The binder covers a largely helical surface on a protein from Sphingobacteriaceae that contains an RNA polymerase alpha subunit C-terminal domain. An aromatic patch lies on one side of this surface, and a polar region of charged groups and exposed backbone lies on the other.

Target: MVLSLDKIYFFKVEELQNRKIAELNLSEPLKAVLMNNGYQNLKQLLELSPEEIMNIPGLNLKHLSEYKKFLIENNLQSSQKDF

Starting antibody Fv: VH: DVQLQESGPSLVKPSQTLSLTCSVTGDSLGLKRWSWIRKFPGNRLEYMGFVFGASFALYNPSLKSRISITRDTSKNQYYLDLNSVTTEDTATYYCANQRMDYWGQGTLVTVSA VL: DIVLTQSPATLSVTPGNSVSLSCRASQSVESDLHWYQQKSHESPRLLIKYVNRRASGIPSRFSGSGSGTDFTLSINSVETEDFGMYFCQQRQSKLPTFGGGTKLEIK

Here is the predicted structure of the unmutated complex.
């Protein structure tokens, strides 16, 4: 039995998006900003538009650049709203 | 903005296959979930399933093996096939994007002898 | 399956008054609970995502609260354009499910 690449990718993204922000490969300052604003897991961040992300209190341009790099490194660009 | 548009027959006879098309503009199908939902008379909504990528789909168990959701990436369309319909399948059928913030206008399908 | 129970089934209100609509989940959906409005002859419209975040263009008279299994949609000072069906939806499971809906109608 051969699993489709789409099925494999779906379950990989499913697992990653449900991961708690504290467990993501992001800097501790960025994790703190996100968790202080009530975000629990990556799924919630993927639902934010670029404008909504830029307006998170305490989030700066260095944090935004780090987040975009994280998305690219994990092949999550198509999962992010309005990327 | 994403736009979705359902198309297909408005009347289907019992035991036939209900086949609908969703045409998507303003976004590519990509590696995203594309959904079918229906609303029964009496205003009950039922999530039917999605297709993800070219070949992976996941379906509501209540539809058993009657349902198939597929897509054609070159046409930017995805499809619903519901086999062996009965009058209980009479509903308004909607397609929706991954975030379910964009829906088609809905198409009423009546199953009647 | 996660079952969402909405109450009341029908809620009659005079415009200008405030209302609360209830949605209860059979098991925890954490904060993965969303609200839709559907007016006659229209498609569902996303109102609230993740319990309390208004979708784009949604007036501030709509708000949401709750967590885990008990959730509330509040409409402060109902307007005539608000009458219609309201559905909660969970996305905690791989296949979303909807509540049975609350019909908001003029008293």
């Amino acid at each position: 039995m051969v699993l489709s690449l789409d099925k494999i990718y779906f379950f990989k993204v499913e697992e990653l998006q449900n991961r708690k922000i504290a467990e993501l490969n992001l800097s501790e300052p960025l994790k703190a900003v996100l968790m202080n604003n009530g975000y629990q897991n990556l799924k919630q961040l993927l639902e934010l538009s670029p404008e909504e992300i830029m307006n998170i209190p305490g989030l700066n341009l260095k944090h935004l650049s780090e987040y975009k790099k994280f998305l690219i490194e994990n092949n999550l660009q198509s999962s992010q709203k309005d990327f | 903005d994403v736009q979705l548009q359902e198309s297909g027959p408005s009347l289907v006879k019992p035991s036939q296959t209900l086949s609908l098309t969703c045409s998507v503009t303003g976004d590519s199908l990509g590696l995203k979930r594309w959904s079918w939902i229906r609303k029964f008379p009496g205003n009950r909504l039922e999530y039917m399933g999605f297709v993800f990528g070219a070949s992976f789909a996941l379906y509501n168990p209540s539809l058993k093996s009657r349902i198939s959701i597929t897509r054609d990436t070159s046409k930017n369309q995805y499809y619903l096939d519901l086999n062996s319909v009965t009058t209980e399948d009479t509903a308004t059928y909607y397609c929706a994007n991954q975030r379910m913030d964009y829906w088609g206008q809905g198409t009423l399908v009546t199953v009647s002898a | 399956d996660i079952v969402l129970t909405q109450s009341p089934a029908t809620l009659s209100v005079t415009p200008g008054n405030s209302v609360s609509l209830s949605c209860r989940a059979s098991q925890s959906v954490e904060s993965d609970l969303h609200w839709y409005q559907q007016k006659s002859h229209e498609s569902p419209r996303l109102l609230i995502k993740y319990v309390n975040r208004r979708a784009s263009g949604i007036p501030s008279r709509f708000s949401g609260s709750g967590s885990g299994t008990d959730f509330t949609l509040s409409i402060n000072s109902v307007e005539t354009e608000d009458f219609g069906m309201y559905f909660c939806q969970q996305r905690q499971s791989k296949l979303p499910t909807f509540g049975g809906g609350t019909k908001l109608e003029i008293k």

Binder residues are marked HC (heavy chain) or LC (light chain), numbered sequentially along each chain, and unmarked residues belong to the target. Every structure and binding effect described here is computed rather than measured. Each round modifies the template, the best design so far.

## Round 1

What does HC F56Q in CDR-H2 do alongside LC Y50T in CDR-L2?

Result: The pair is expected to hurt badly. In the template, HC F56 lies against D6, K7, F10 and F11, and LC Y50 against Q44 and E47. With both rings replaced by smaller polar groups, the model cannot place the binder reliably, perhaps because too much packing surface is gone.

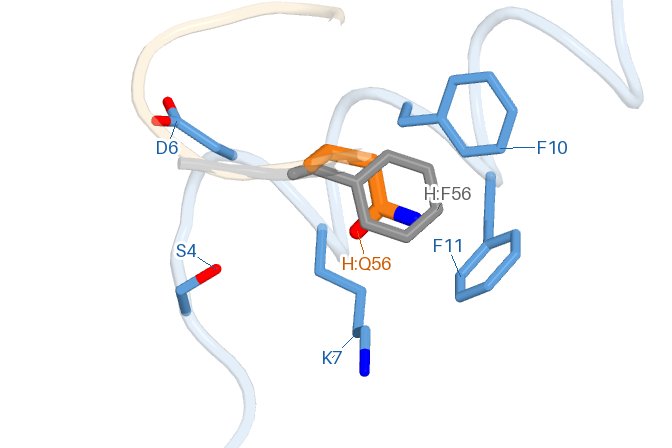
HC F56Q near D6, K7, F10 and F11, with the old side chain gray, the new one orange and target residues blue. In every panel, a dashed line is a polar contact in that particular model; some don't hold up in repeat predictions, and the text doesn't count them.

## Round 2

How does CDR-H1 respond to HC K32L/R33M?

Result: The variant comes out far behind in the prediction. HC K32 normally touches S78, and HC R33 touches F10. Both replacements trade a positive charge for a hydrophobic group, but without a dependable pose their separate effects are unknown.

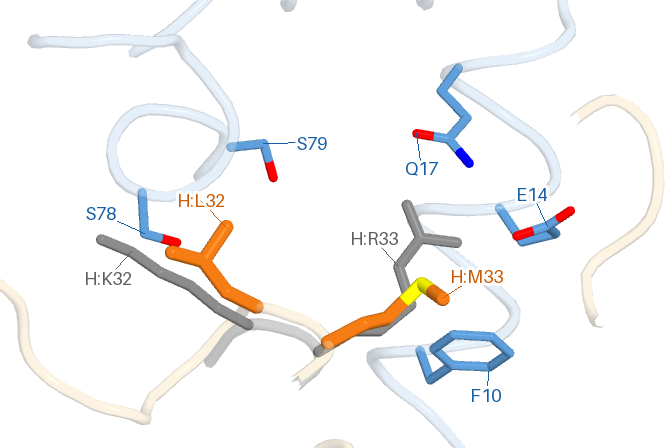
HC K32L/R33M, laid onto the template's pose, near F10, E14 and S78.

## Round 3

What follows from HC L31F in CDR-H1 with LC D32S in CDR-L1?

Result: Binding is much less likely, by the model, and the placement becomes uncertain. Phenylalanine adds bulk where HC L31 meets Y9, while serine cannot reproduce the salt bridge from LC D32 to K43. Either could contribute.

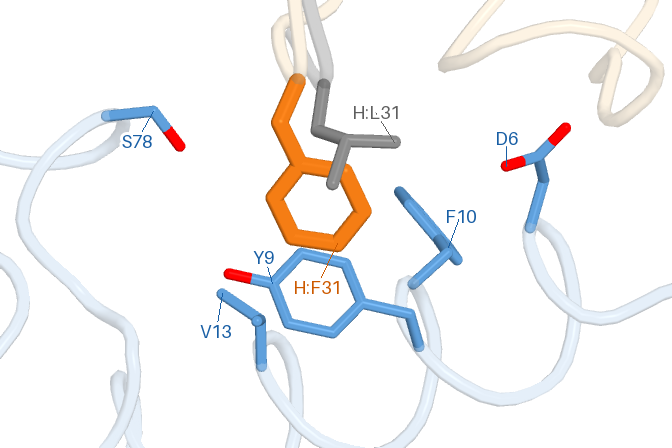
HC L31F, laid onto the template's pose, near D6, Y9 and S78.

## Round 4

What about HC F52L/A54R, both in CDR-H2?

Result: The prediction is about level, so the template stays. HC L52 keeps D6 and F10 but loses Y9. HC R54 preserves the hydrogen bond to D6, which uses the binder's backbone and so needs no particular side chain.

Elsewhere, HC F56 loses F11, HC L58 and LC K94 reach F10, and HC Q98 bonds to the backbone of S78. Gains and losses may cancel.

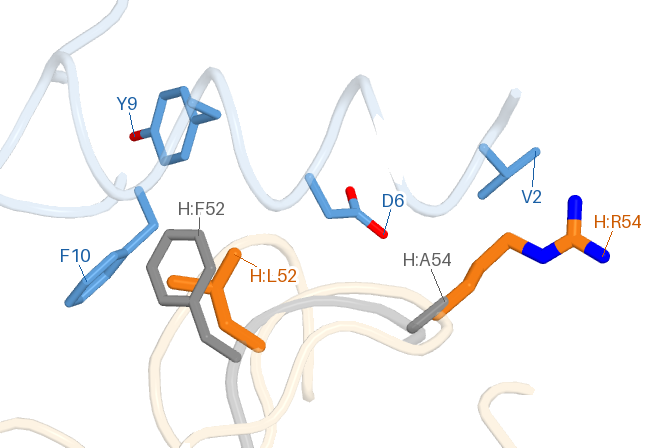
HC F52L/A54R beside D6, Y9 and F10.

## Round 5

How does HC F56M fare with HC R99N in CDR-H3?

Result: A large predicted setback follows, with no reliable pose. HC R99 ordinarily hydrogen-bonds to the backbone of L46 and S79, rests against E47 and K81, and forms a salt bridge with E47. Asparagine is shorter and neutral, and methionine lacks the flat face of HC F56, so both sides of the interface may suffer.

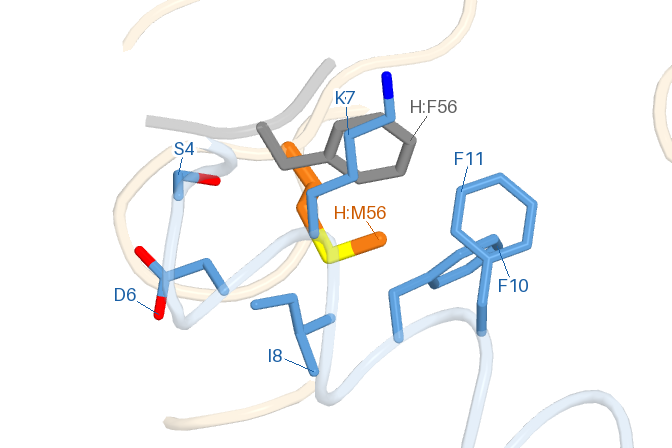
HC F56M, laid onto the template's pose, near K7, F10 and F11.

## Round 6

Where does HC K32Q/F56S leave the design?

Result: It falls far behind in the prediction and has no trustworthy placement. Glutamine keeps much of the length of HC K32 beside S78, though not its charge. Serine removes the ring that covers F10 and F11, which looks the more disruptive change, although the pairing cannot establish that.

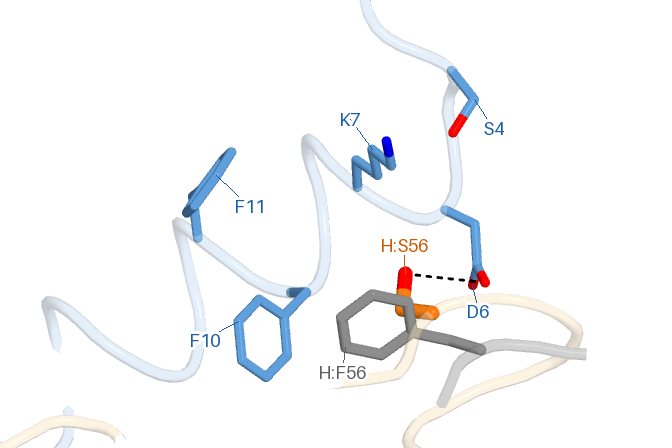
HC F56S near D6, K7, F10 and F11.

## Round 7

What is the effect of HC F50M/R99M, in CDR-H2 and CDR-H3?

Result: These replacements are expected to hurt severely, and the model settles on no convincing complex. HC F50 gives up the ring that meets F10. At HC 99, methionine offers length but lacks arginine's charge and side-chain hydrogen-bond donors, a plausible mismatch with E47 and the nearby backbone.

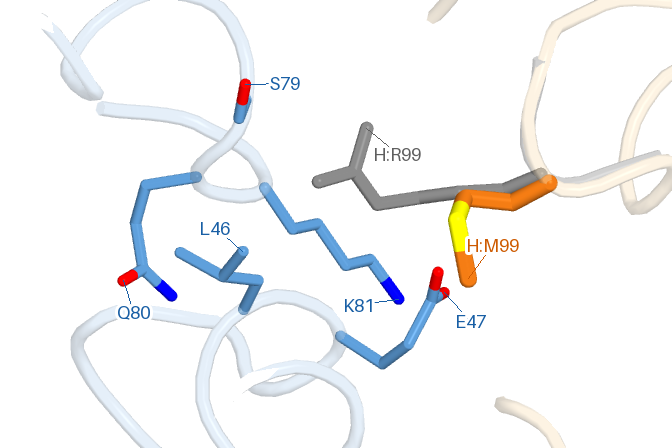
HC R99M, laid onto the template's pose, near L46, E47, S79 and K81.

## Round 8

What happens when HC F56L joins LC K49T in the framework?

Result: This design is less likely to bind, by the model. HC L56 still reaches K7 and F10 but lets go of D6 and F11. LC T49 removes a positive charge near the similarly charged K81, yet makes no lasting contact itself. Any relief from repulsion apparently fails to offset what is lost.

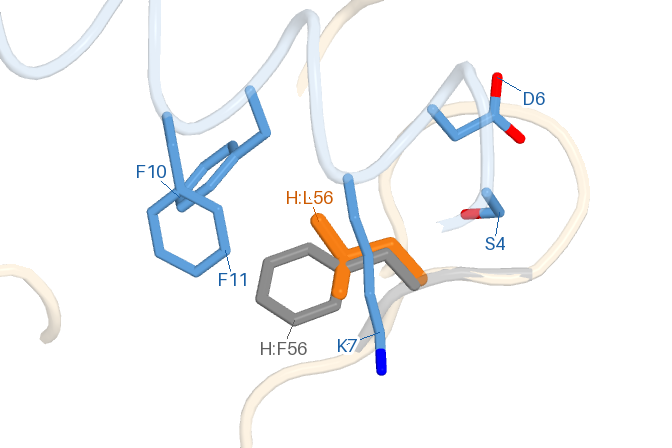
HC F56L beside D6, K7, F10 and F11.

## Round 9

How does CDR-L2 take LC Y50V/R53K?

Result: The variant comes out behind in the prediction. LC V50 still touches Q44 and E47, and LC K53 still touches Y39. LC K49 gains a hydrogen bond to the backbone of E47, while LC S31 loses its bond to Q44. Such similar contacts explain little, though valine probably covers less surface than tyrosine.

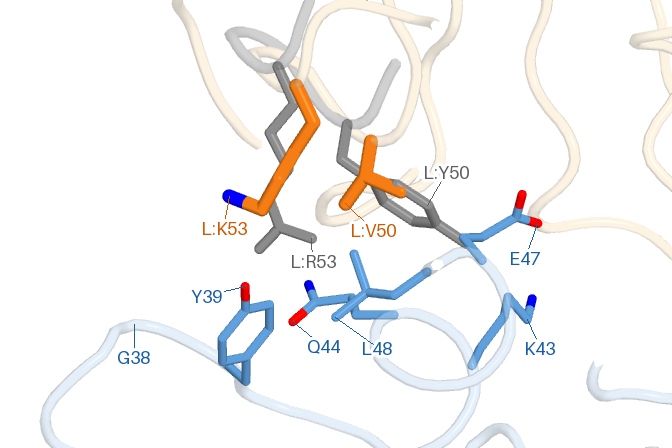
LC Y50V/R53K near Y39, Q44 and E47.

## Round 10

What does HC L31F do when paired with LC R53T?

Result: The combination is expected to hurt. HC F31 keeps Y9 and adds a hydrogen bond from its backbone to S78, so phenylalanine can fit here. LC T53, however, loses Y39. Although LC K49 bonds to the backbone of E47, the hydrogen bonds from LC S31 to Q44 and from the LC R91 backbone to K43 disappear, suggesting a looser light chain.

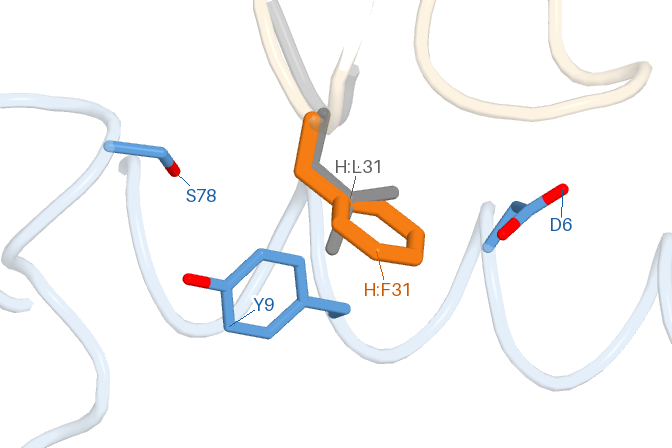
HC L31F beside D6, Y9 and S78.

## Round 11

And HC L31I/F56R, across CDR-H1 and CDR-H2?

Result: The model rates binding far less likely and finds no dependable pose. Isoleucine moves the side-chain branch closer to the backbone where HC L31 meets Y9. Arginine at HC 56 could in principle pair with D6, but it also brings positive charge toward K7 and the hydrophobic F10 and F11.

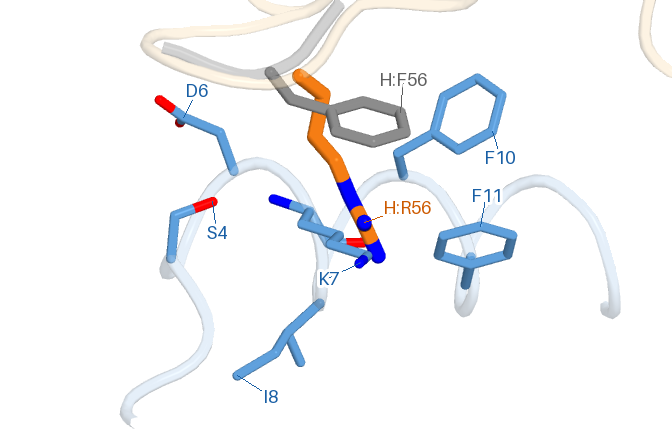
HC F56R, laid onto the template's pose, near D6, K7, F10 and F11.

## Round 12

What comes of HC F50A/R99K?

Result: The pair lands far behind in the prediction, with its position on the target unresolved. Alanine strips away the ring against F10. Lysine keeps a positive charge for E47 but lacks arginine's flat, branched donor group. Retaining charge at HC 99 is evidently insufficient in this combination.

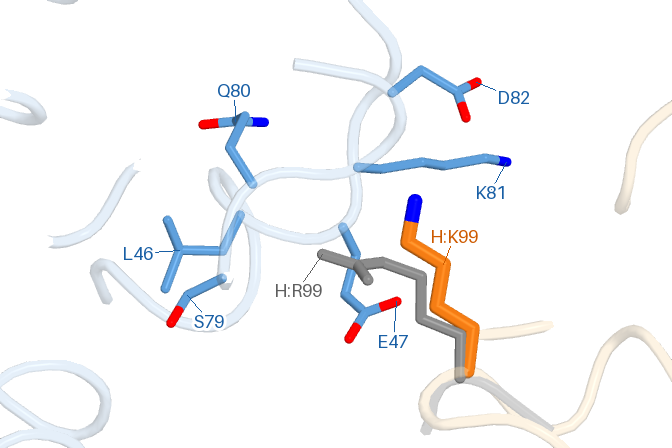
HC R99K, laid onto the template's pose, near L46, E47, S79 and K81.

## Round 13

How do the larger side chains of HC L31F/F56W fare?

Result: Together they are expected to hurt. HC F31 again touches Y9 and bonds through its backbone to S78. HC W56 retains K7, F10 and F11 but loses D6. Since both leucine and tryptophan lose that contact, phenylalanine's shape may matter more than hydrophobic bulk alone.

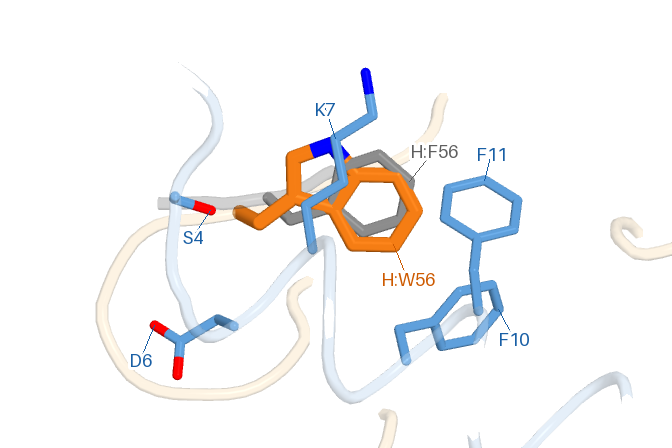
HC F56W beside D6, K7, F10 and F11.

## Round 14

What does HC F50W bring with LC R53G?

Result: Binding becomes less likely, by the model. HC W50 maintains contact with F10, but LC G53 has no side chain to reach Y39, and the LC R91 backbone loses its bond to K43. These losses may outweigh the gains: HC D101 forms a salt bridge with K81, while LC K49 leaves that like charge and bonds to the backbone of E47.

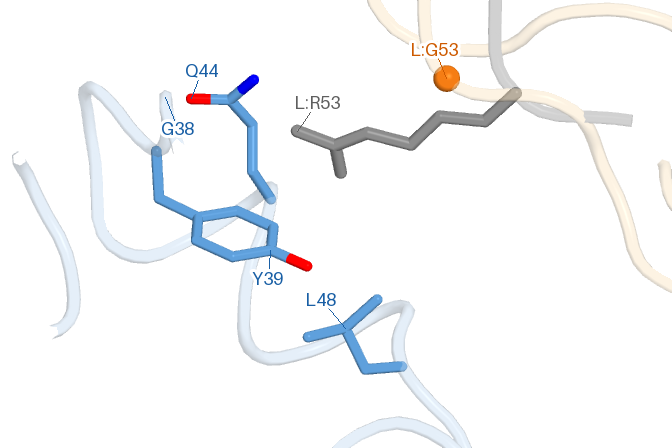
LC R53G near Y39 and Q44.

## Round 15

What follows from HC R99H with LC P96Y in CDR-L3?

Result: This design comes out ahead in the prediction and becomes the template. HC H99 still rests against E47 and K81 and bonds to the backbone of S79, while giving up the E47 salt bridge and the L46 hydrogen bond. That salt bridge is therefore dispensable in the model.

Elsewhere, HC Q98 bonds to the backbone of S78, HC D101 pairs with K81, and LC K94 reaches F10 as HC R33 leaves it. LC 96 has no persistent target contact before or after, so any contribution is probably indirect. Neither replacement can take sole credit.

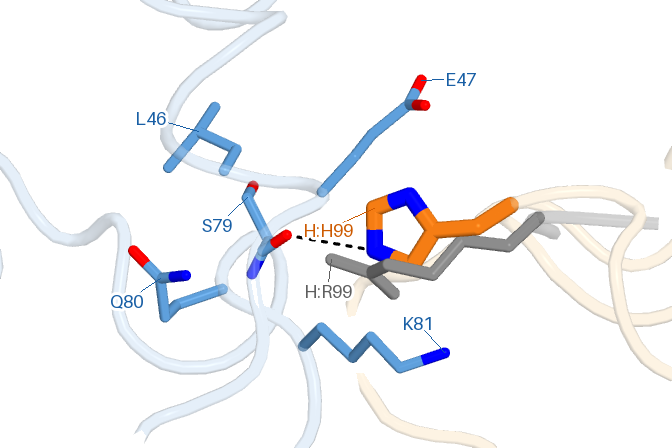
HC R99H beside L46, E47, S79 and K81.

## Round 16

How does the new template respond to HC S55A in CDR-H2 and LC K94P in CDR-L3?

Result: The model sees essentially no change, and neither replacement is kept. HC A55 only grazes D6, losing the bond made by the backbone of HC S55. LC P94 holds F10 but loses F11. A new bond from the HC L31 backbone to S78 may compensate.

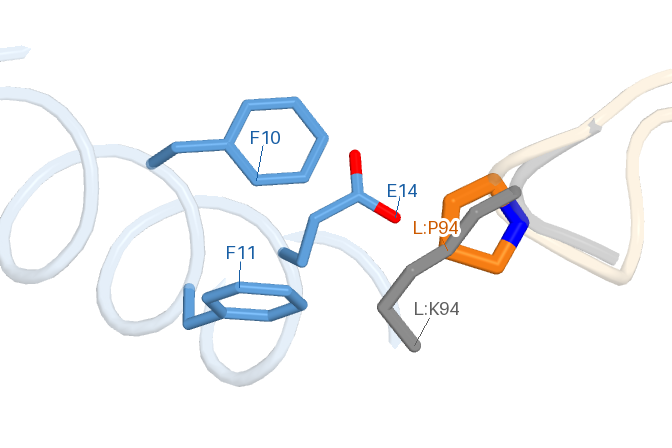
LC K94P near F10, F11 and E14.

## Round 17

What does HC H99Y/M100F do in CDR-H3?

Result: The pair is expected to help, and both replacements enter the template. HC Y99 keeps E47, K81 and the bond to the backbone of S79, and its larger ring also reaches L46. HC R33 returns to F10. HC F100, like the methionine before it, makes no sustained target contact and may instead support the loop. The wider packing is a plausible explanation, though the replacements are not tested separately.

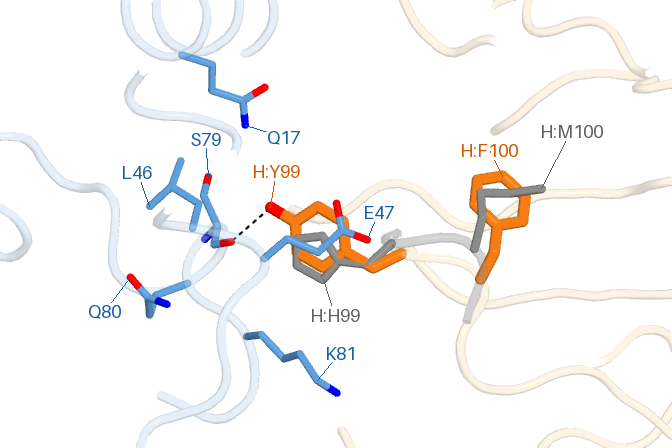
HC H99Y/M100F near L46, E47, S79 and K81.

## Round 18

What is the effect of LC K49N/R53N?

Result: The variant is far less likely to bind, by the model, and is set aside. In this template, LC K49 lies against E47, bonds to its backbone and forms a salt bridge with E52, while LC R53 touches Y39. Neither asparagine holds a contact, probably for lack of reach and charge. The binder shifts, HC K32 and HC Q98 lose S78, and HC Y99 loses L46.

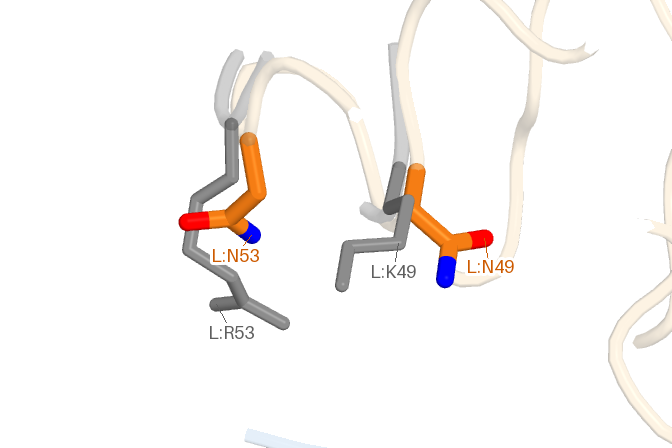
LC K49N/R53N, with the old binder laid onto the new pose and no target residue close enough to draw.

## The final design

The best design comes from round 17 and carries HC R99Y/M100F and LC P96Y. It comes out far ahead of the start in the prediction, with a confidently modelled interface.

Final sequence: VH: DVQLQESGPSLVKPSQTLSLTCSVTGDSLGLKRWSWIRKFPGNRLEYMGFVFGASFALYNPSLKSRISITRDTSKNQYYLDLNSVTTEDTATYYCANQYFDYWGQGTLVTVSA VL: DIVLTQSPATLSVTPGNSVSLSCRASQSVESDLHWYQQKSHESPRLLIKYVNRRASGIPSRFSGSGSGTDFTLSINSVETEDFGMYFCQQRQSKLYTFGGGTKLEIK

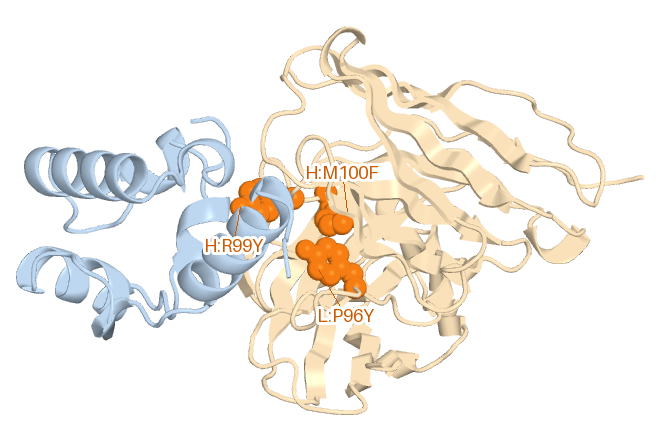
The final complex, with the target pale blue, the binder pale orange and side chains that differ from the start as orange spheres.

Because every round changes two residues, the preferences at individual positions are inferences. On the aromatic side, the predictions favor hydrophobic cover for Y9, F10 and F11 from HC L31, HC F50, HC F52 and HC F56. HC R33 adds packing against F10 and a salt bridge to E14. There is more latitude at HC 52, HC 54, HC 55 and LC 94.

On the polar side, they favor a ring that can hydrogen-bond at HC 99, with tyrosine spanning L46, E47 and K81 and bonding to the backbone of S79. Aromatic residues at HC 100 and LC 96 accompany it, and HC Q98 bonds to the backbone of S78. Complementary charges complete the fit: HC D101 with K81, LC D32 with K43, LC R91 with E47 and LC K49 with E52. LC Y50 covers K43, Q44 and E47, LC S31 bonds to Q40 and Q44, and LC R53 reaches Y39.

The predictions argue against replacing HC F56, especially with a polar or flexible residue, against giving up HC F50 or LC Y50, and against shortening LC K49 or LC R53.